User: The target is a DUF4262 domain-containing protein from Alphaproteobacteria.

Target sequence: MRTALDAPLEALDESDQDFVEKVRQYGWAFTSVPADEQGPGFRFTTGLWHSTGHAELILFSMKRDIVRDVFADLFRAAKAGNRLPTSESTDRAFANLPAYAFPVATRFYPEYLGRSRWFYGGDDFPCLQIVWPDRESRFPWQPGFNPEFADDQPDLSERGWKQEVSG

Starting binder: MELSLEERLRVARRELDEWRRRRGPGADRIEDPLSEEEAERRRAAGELAYRGPSAENFALLLDRDR

The predicted pose of the binder on its target:
């Protein structure tokens, strides 16, 4: 797999070289994007696919230190050969909450995954959105989901979350 | 498409830079991960985020600064 790690130094500016070195040193990095008028803030990984064969990860609306720890734990699990299941409930993302992980449709990559698109030189890498529930463990597509949290996570799946869980 | 690695990186970087311009200053921040050693130390000490969200403190853990 050829990535920005394989680029000659003269092809990378100093900032890009610093990023590449971070991925070389740690096996991954992540990017934070604050909320704005267009939508909630989010954080996403670069390097999991290259380093472990696990999909990259994106997670909306949670604080940096929480997301960093979740991503670090999933990176360690991925190095051991463990993979997040998709389109079904899992206890592998959070200690105290269930989660779902859904493949991100590639039409969303330009808006949400720019640093990873750069690192891989295109869109030929998988990414999973980690989706979290309300306080009663109800997810946005389920009856009774708390509308207080309705705007915290966009649906980036190919067919919509409800359809994806139905198979 | 038979673009070289260098050309593919250049194209994707241009698109990233355009996205950054549309969002404005502070559009994104590159974050340091935990090293494997530090993650293991925190896990062994019970400090990793599996003590994260609960029903009672859920709102305190969300990043809703809009």
């Amino acid at each position: 797999m050829r990535t920005a790690l394989d680029a000659p130094l003269e092809a990378l500016d100093e900032s890009d070289q610093d990023f590449v070195e971070k991925v070389r040193q740690y096996g991954w990095a992540f990017t934070s994007v604050p909320a704005d008028e267009q939508g909630p803030g989010f954080r996403f990984t670069t390097g999991l696919w290259h380093s472990t064969g696990h999909a990259e990860l994106i997670l909306f609306s949670m604080k940096r230190d929480i997301v960093r720890d979740v991503f670090a734990d999933l990176f360690r699990a991925a190095k051991a050969g463990n993979r997040l299941p998709t389109s079904e409930s899992t206890d592998r993302a959070f200690a105290n909450l269930p989660a779902y992980a859904f493949p991100v449709a590639t039409r969303f990559y330009p808006e949400y995954l720019g640093r990873s698109r750069w690192f891989y030189g295109g869109d030929d890498f998988p990414c999973l959105q980690i989706v979290w529930p309300d306080r009663e463990s109800r997810f946005p597509w389920q009856p009774g989901f708390n509308p207080e949290f309705a705007d915290d996570q966009p649906d980036l799946s190919e067919r919509g979350w409800k359809q994806e869980v139905s198979g | 498409m038979e673009l070289s690695l260098e050309e593919r990186l250049r194209v994707a970087r241009r698109e990233l830079d355009e996205w950054r311009r549309r969002r404005g200053p502070g559009a994104d921040r590159i974050e340091d991960p935990l090293s494997e050693e530090e993650a293991e130390r925190r896990r062994a000490a019970g400090e990793l985020a599996y003590r994260g969200p609960s029903a009672e403190n859920f709102a305190l853990l969300l990043d809703r600064d809009r």

Model: All structures and outcomes here come from computational prediction, and none from measurement.

User: What does W19H/A49N do to the starting binder?

Model: The pair is computed to be unfavorable, so the starting design remains the current lead. Binder Trp19, in the first helix, rests against target Val33 and Glu111 and hydrogen-bonds to the Glu111 backbone, whereas the smaller histidine only grazes target Pro110 and Glu111. In a binder loop, Asn49 keeps alanine's contact with target Asp69 but loses Ile66. Losing the large indole ring is a plausible cause, though this design cannot separate the substitutions.

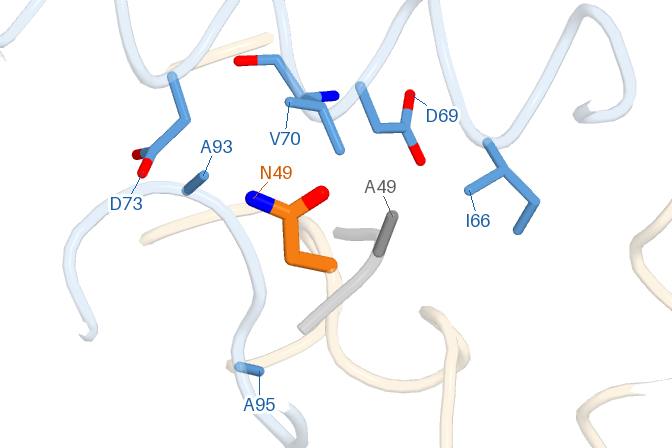
A49N near target Ile66 and Asp69, with the old side chain gray, the new one orange and target residues blue. Dashes in these pictures mark polar contacts in a single prediction; some don't hold up in repeat predictions, and the text doesn't count them.

User: How does P53A fare?

Model: It is expected to help, and this design becomes the current lead. Binder Pro53 sits in a loop against target Met62 and Leu97. Alanine gives up that nonpolar contact, and its backbone hydrogen-bonds to target Asn96 instead. Proline restricts the backbone, so removing it may let the loop settle more comfortably in this sequence.

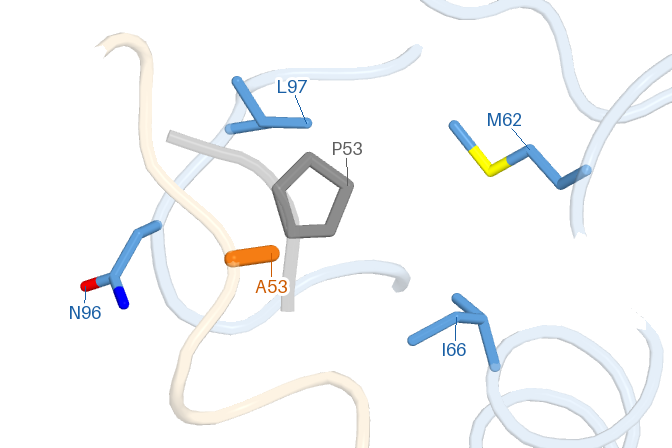
P53A beside target Met62, Asn96 and Leu97.

User: What about E40S, in the second helix?

Model: The calculation is indifferent to it, and the current lead keeps Glu40. That glutamate forms a salt bridge with target Arg76, while serine makes no lasting contact with the target. The bridge appears dispensable, perhaps because water competes well for both charges.

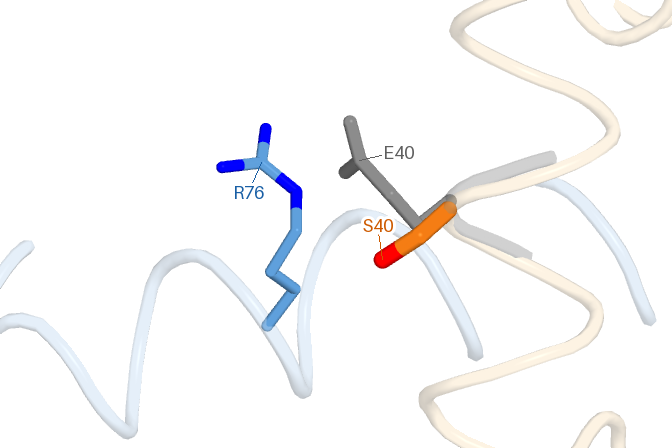
E40S shown with target Arg76.

User: And F58Y?

Model: It is computed to be neutral and is not kept. Binder Phe58 lies in a loop among target Leu97, Trp132, Asp134, Arg135 and Phe149. Tyrosine retains those neighbors and adds hydrogen bonds to the backbone of target Pro133 and Asp134. The new bonds may only repay the cost of taking the hydroxyl out of water.

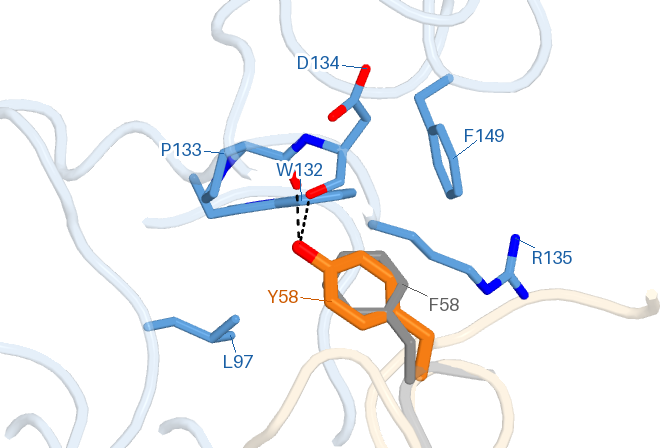
F58Y among target Trp132, Pro133, Asp134 and Phe149.

User: What happens with Y50S?

Model: Little change is expected, so Tyr50 stays. This binder loop residue lies across target Asp69, Val70, Asp73, Phe94 and Ala95 and hydrogen-bonds to Asp73. Serine reaches only Asp69, with a backbone hydrogen bond, while binder Arg43 gains contact with target Arg76. The contacts do not readily explain why so much surface can be given up.

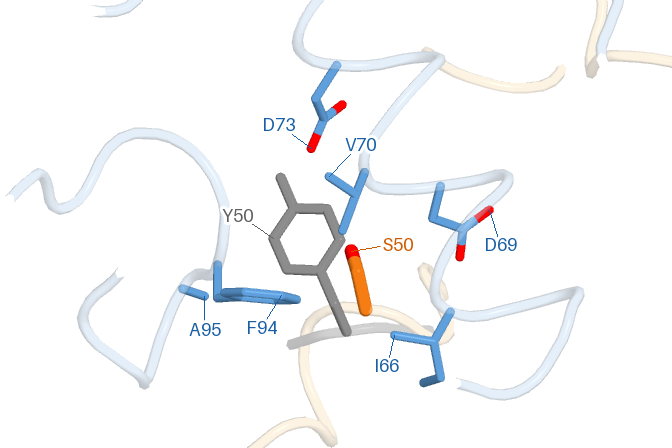
Y50S with target Asp69, Asp73 and Phe94.

User: Does I30L change anything?

Model: It comes out even in the calculation, and the current lead retains Ile30. From the binder's strand, either side chain leans on target Phe19 and Lys22. The two are equally large and nonpolar, and this patch seems insensitive to where the side chain branches.

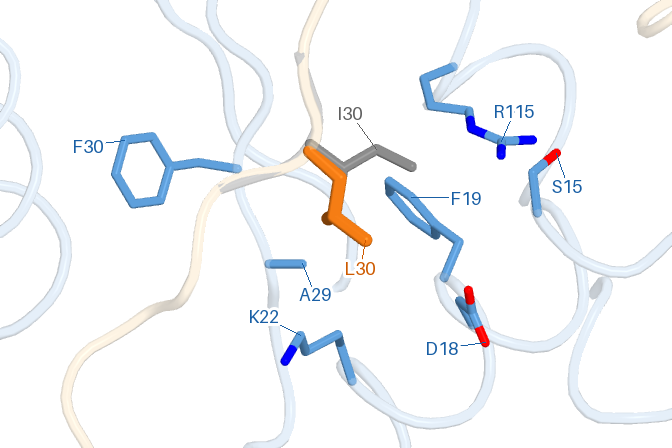
I30L next to target Phe19 and Lys22.

User: How does A49S compare?

Model: It is expected neither to help nor to hurt, and is set aside. In the current lead, Ala49 touches target Asp65 and Ile66, and its backbone hydrogen-bonds to target Asp69. Serine keeps that bond and adds one from its hydroxyl to Asp69, but loses the other neighbors. The polar gain and the lost contact may cancel.

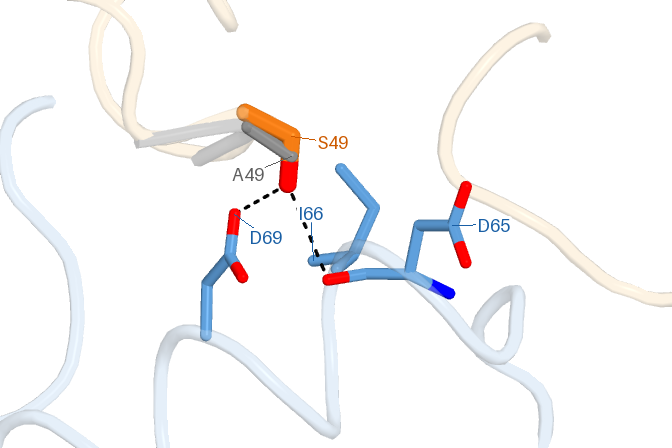
A49S alongside target Asp65, Ile66 and Asp69.

User: What is the result for F58L?

Model: The calculation favors it, so Leu58 joins Ala53 in the current lead. Leucine still meets target Trp132, Asp134, Arg135 and Phe149, but no longer Leu97. Elsewhere, binder Leu62 gains contact with target Ser61 and binder Arg43 with target Arg76, while binder Asp63 loses target Met62. Since phenylalanine and tyrosine fare alike, this partly aromatic site may accommodate a smaller aliphatic group more easily than another ring.

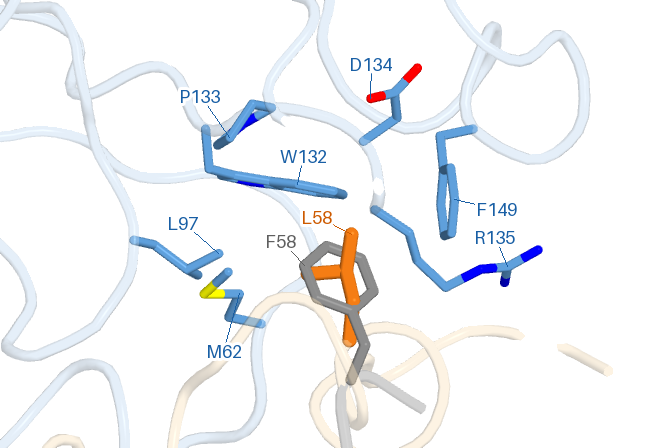
F58L among target Leu97, Trp132, Arg135 and Phe149.

User: What does D32E do?

Model: Its computed effect is negligible, and Asp32 stays. Either acid at this binder loop position forms a salt bridge with target Lys22. The longer glutamate also touches and hydrogen-bonds to target Tyr26, but that extra reach brings no evident benefit.

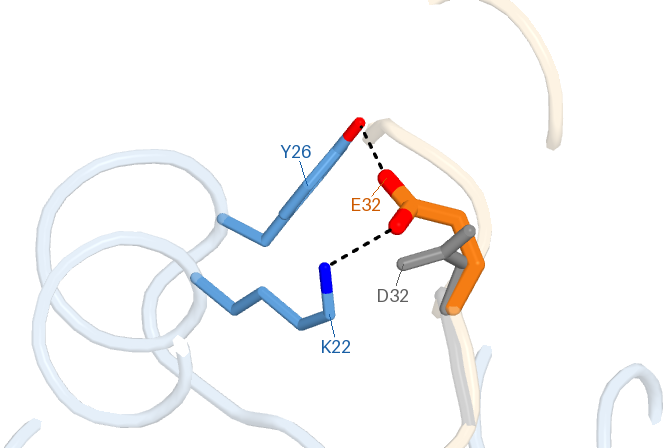
D32E with target Lys22 and Tyr26.

User: And E31M, in the strand?

Model: This design is computed to be level with the current lead, which is unchanged. Binder Glu31 forms salt bridges with target Arg43 and Arg64 and a hydrogen bond with target Ser32. Methionine loses these, yet keeps the backbone pairing with target Phe30 and lies along target Phe30, Thr31, Ser32 and Arg64. Backbone pairing and surface coverage may matter more here than charge.

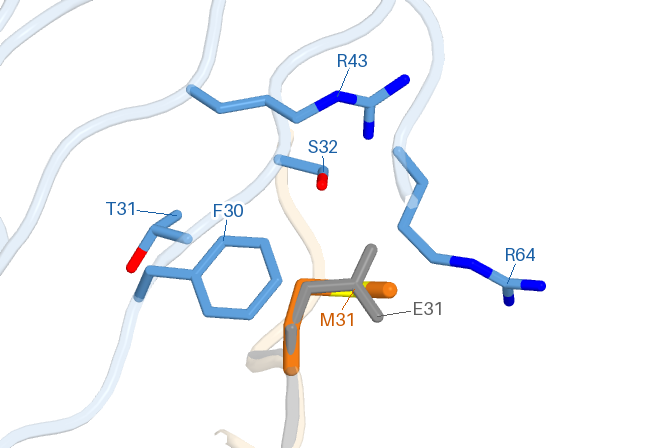
E31M near target Phe30, Ser32, Arg43 and Arg64.

User: How does R29L/D63S turn out?

Model: Together they are expected to hurt, and neither is carried forward. In the binder's strand, Leu29 keeps the backbone bond to target Ser32 and removes a positive charge near target Arg64, which would seem harmless. Near the binder's C-terminus, Ser63 keeps the backbone bond to target Ser61 but loses aspartate's salt bridge with target Arg43. That loss is a reasonable suspect, although neither substitution is tested alone.

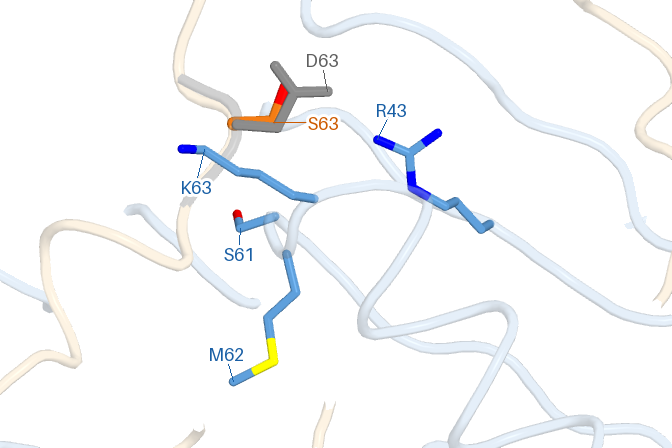
D63S beside target Arg43, Ser61 and Lys63.

User: What about E36V/L62I?

Model: This pair is computed to be favorable, and both enter the current lead. In the binder's second helix, Glu36 forms a salt bridge with target Lys79, whereas valine nestles against target Phe75, Arg76 and Lys79. In the binder's loop, Ile62 keeps leucine's contact with target Trp132 but drops Ser61 and Phe149. Binder Leu34 also gains a backbone hydrogen bond to target Trp28, and binder Ala39 and Glu40 settle against target Ala72 and Arg76. A compact nonpolar residue may seat the helix more closely, but the credit belongs to the pair.

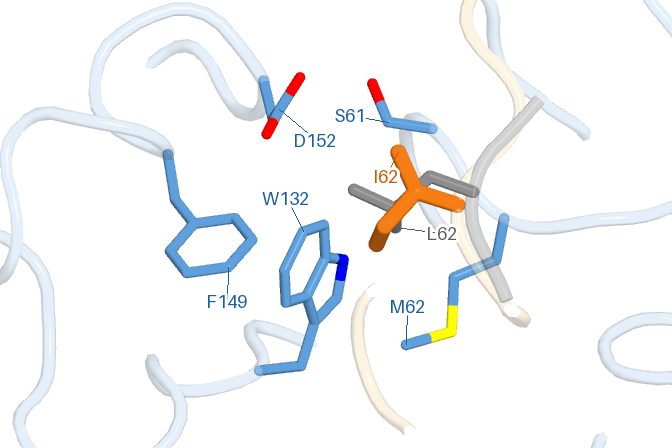
L62I with target Ser61, Trp132 and Phe149.

User: What comes of Y50R?

Model: It is disfavored by the calculation, so Tyr50 remains. Arginine forms a salt bridge with target Asp73 and a hydrogen bond to the target Ala93 backbone, but loses tyrosine's contacts with target Phe94 and Ala95. Binder Arg42 also loses its salt bridge with target Asp69. Because serine is tolerated in an earlier design, the missing ring is unlikely to be the whole reason; a long cation may disturb the neighboring charge pairs.

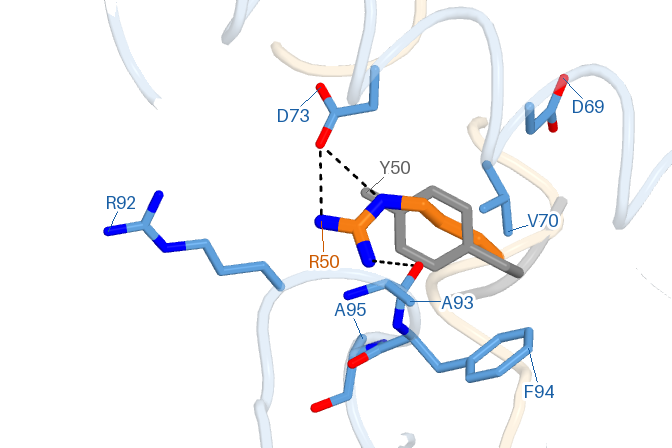
Y50R among target Asp69, Asp73, Ala93 and Phe94.

User: How does D32E behave in the current lead?

Model: Again it is computed to be neutral and is not adopted. Glutamate preserves the salt bridge to target Lys22 and adds the hydrogen bond to target Tyr26. This time binder Glu31 also loses its bridge to target Arg64, consistent with that charge pair contributing little.

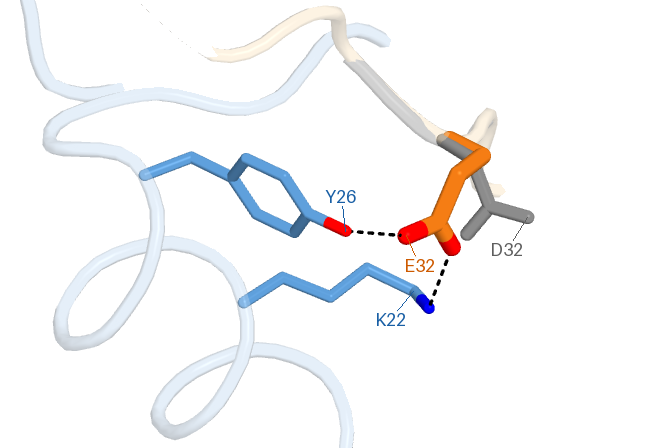
D32E beside target Lys22 and Tyr26.

User: What does W19S do?

Model: The calculation disfavors it, and Trp19 is retained. Serine has no persistent target contact, so the fit against target Val33 and Glu111 disappears, along with the hydrogen bond to the Glu111 backbone. Nearby, binder Arg23 picks up target Val33 but loses its bond to the target Pro34 backbone. This single substitution suggests that the site needs tryptophan's bulk and hydrogen-bond donor, which also fits the design containing His19.

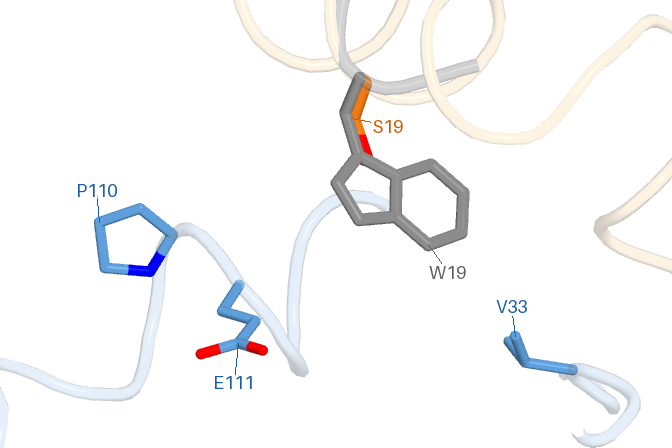
W19S near target Val33, Pro110 and Glu111.

User: And E31N?

Model: No appreciable difference is expected, so Glu31 stays. Asparagine gives up the salt bridges to target Arg43 and Arg64, but keeps the backbone pairing with target Phe30 and hydrogen-bonds to both the side chain and backbone of target Ser32. Acidic, nonpolar and amide residues all fare alike, pointing to their shared backbone interaction as the important feature.

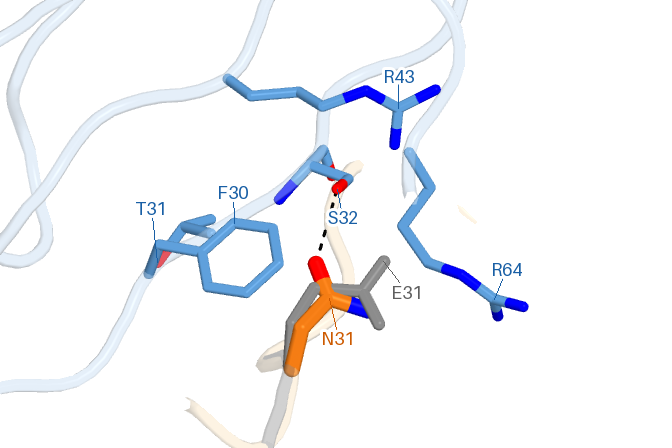
E31N with target Phe30, Ser32, Arg43 and Arg64.

User: How does A12F fare?

Model: It is neither favored nor disfavored, and the current lead keeps Ala12. From the binder's first helix, alanine touches target Trp118, while phenylalanine also spreads over target Arg117, Gly121 and Gly122. There is room for a ring, but the added surface may be too shallow to reward it.

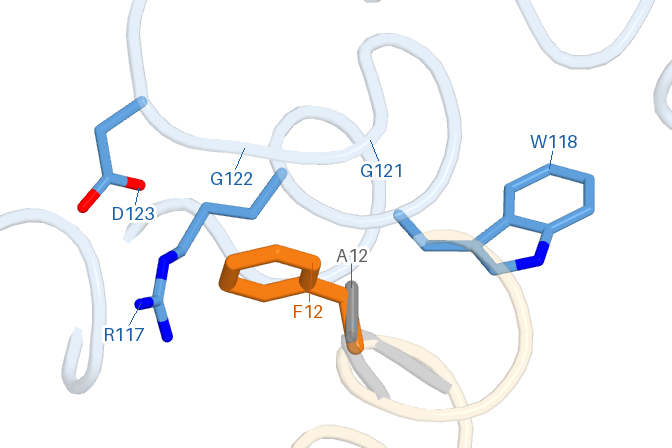
A12F alongside target Arg117, Trp118, Gly121 and Gly122.

User: What happens with Y50S/A53P?

Model: The combination is computed to be about neutral, leaving the current lead in place. Binder Ser50 loses target Asp73 and Phe94, stays against Asp69 and Val70, and pairs its backbone with that of target Ala95. Binder Ala53 by now only brushes target Asn96 and Leu97, whereas proline rests against target Ile66, Phe94 and Leu97. Proline may cover some of the surface that tyrosine vacates, so the earlier advantage of alanine appears to depend on its surroundings.

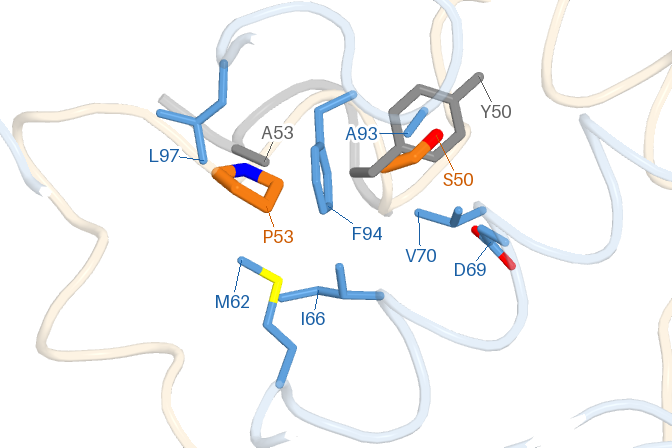
Y50S/A53P among target Ile66, Asp69, Val70, Phe94 and Leu97.

User: Which design is best overall, and what does this target want from a binder?

Model: The best carries E36V/P53A/F58L/L62I. It is computed to be far more favorable than the start, and its interface is predicted with confidence.

Its sequence is: MELSLEERLRVARRELDEWRRRRGPGADRIEDPLSVEEAERRRAAGELAYRGASAENLALLIDRDR

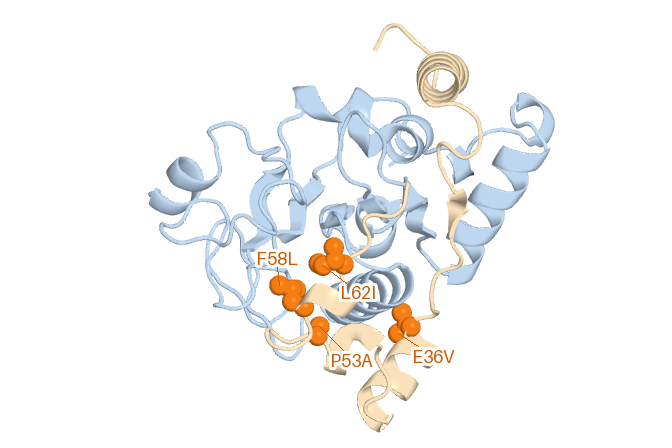
The whole final complex, with the target pale blue, the binder pale orange and side chains that differ from the start as orange spheres.

The predictions favor tryptophan at binder position 19, against target Val33 and Glu111, and leucine over an aromatic ring at binder position 58, beside target Trp132 and Phe149. They prefer alanine to proline at binder position 53 when Tyr50 is present. They also favor binder Val36 and Ile62 together, placing branched nonpolar groups by target Phe75 and Trp132, respectively.

The modelled interface also rests on backbone pairing, from binder Arg29 and Glu31 to target Ser32 and Phe30, and from binder Leu61 and Asp63 to target Lys63 and Ser61. The binder's first helix covers target Trp118 and supplies salt bridges through binder Arg13, Glu15 and Arg23, though no substitution tests those bridges.

Binder positions 12, 30, 31, 32 and 40 tolerate the alternatives tried, as 49 and 50 tolerate serine, and extra hydrogen bonds or surface alone bring no reliable predicted gain. The predictions argue against shrinking binder Trp19, placing arginine at binder position 50, or replacing binder Arg29 and Asp63 together with leucine and serine.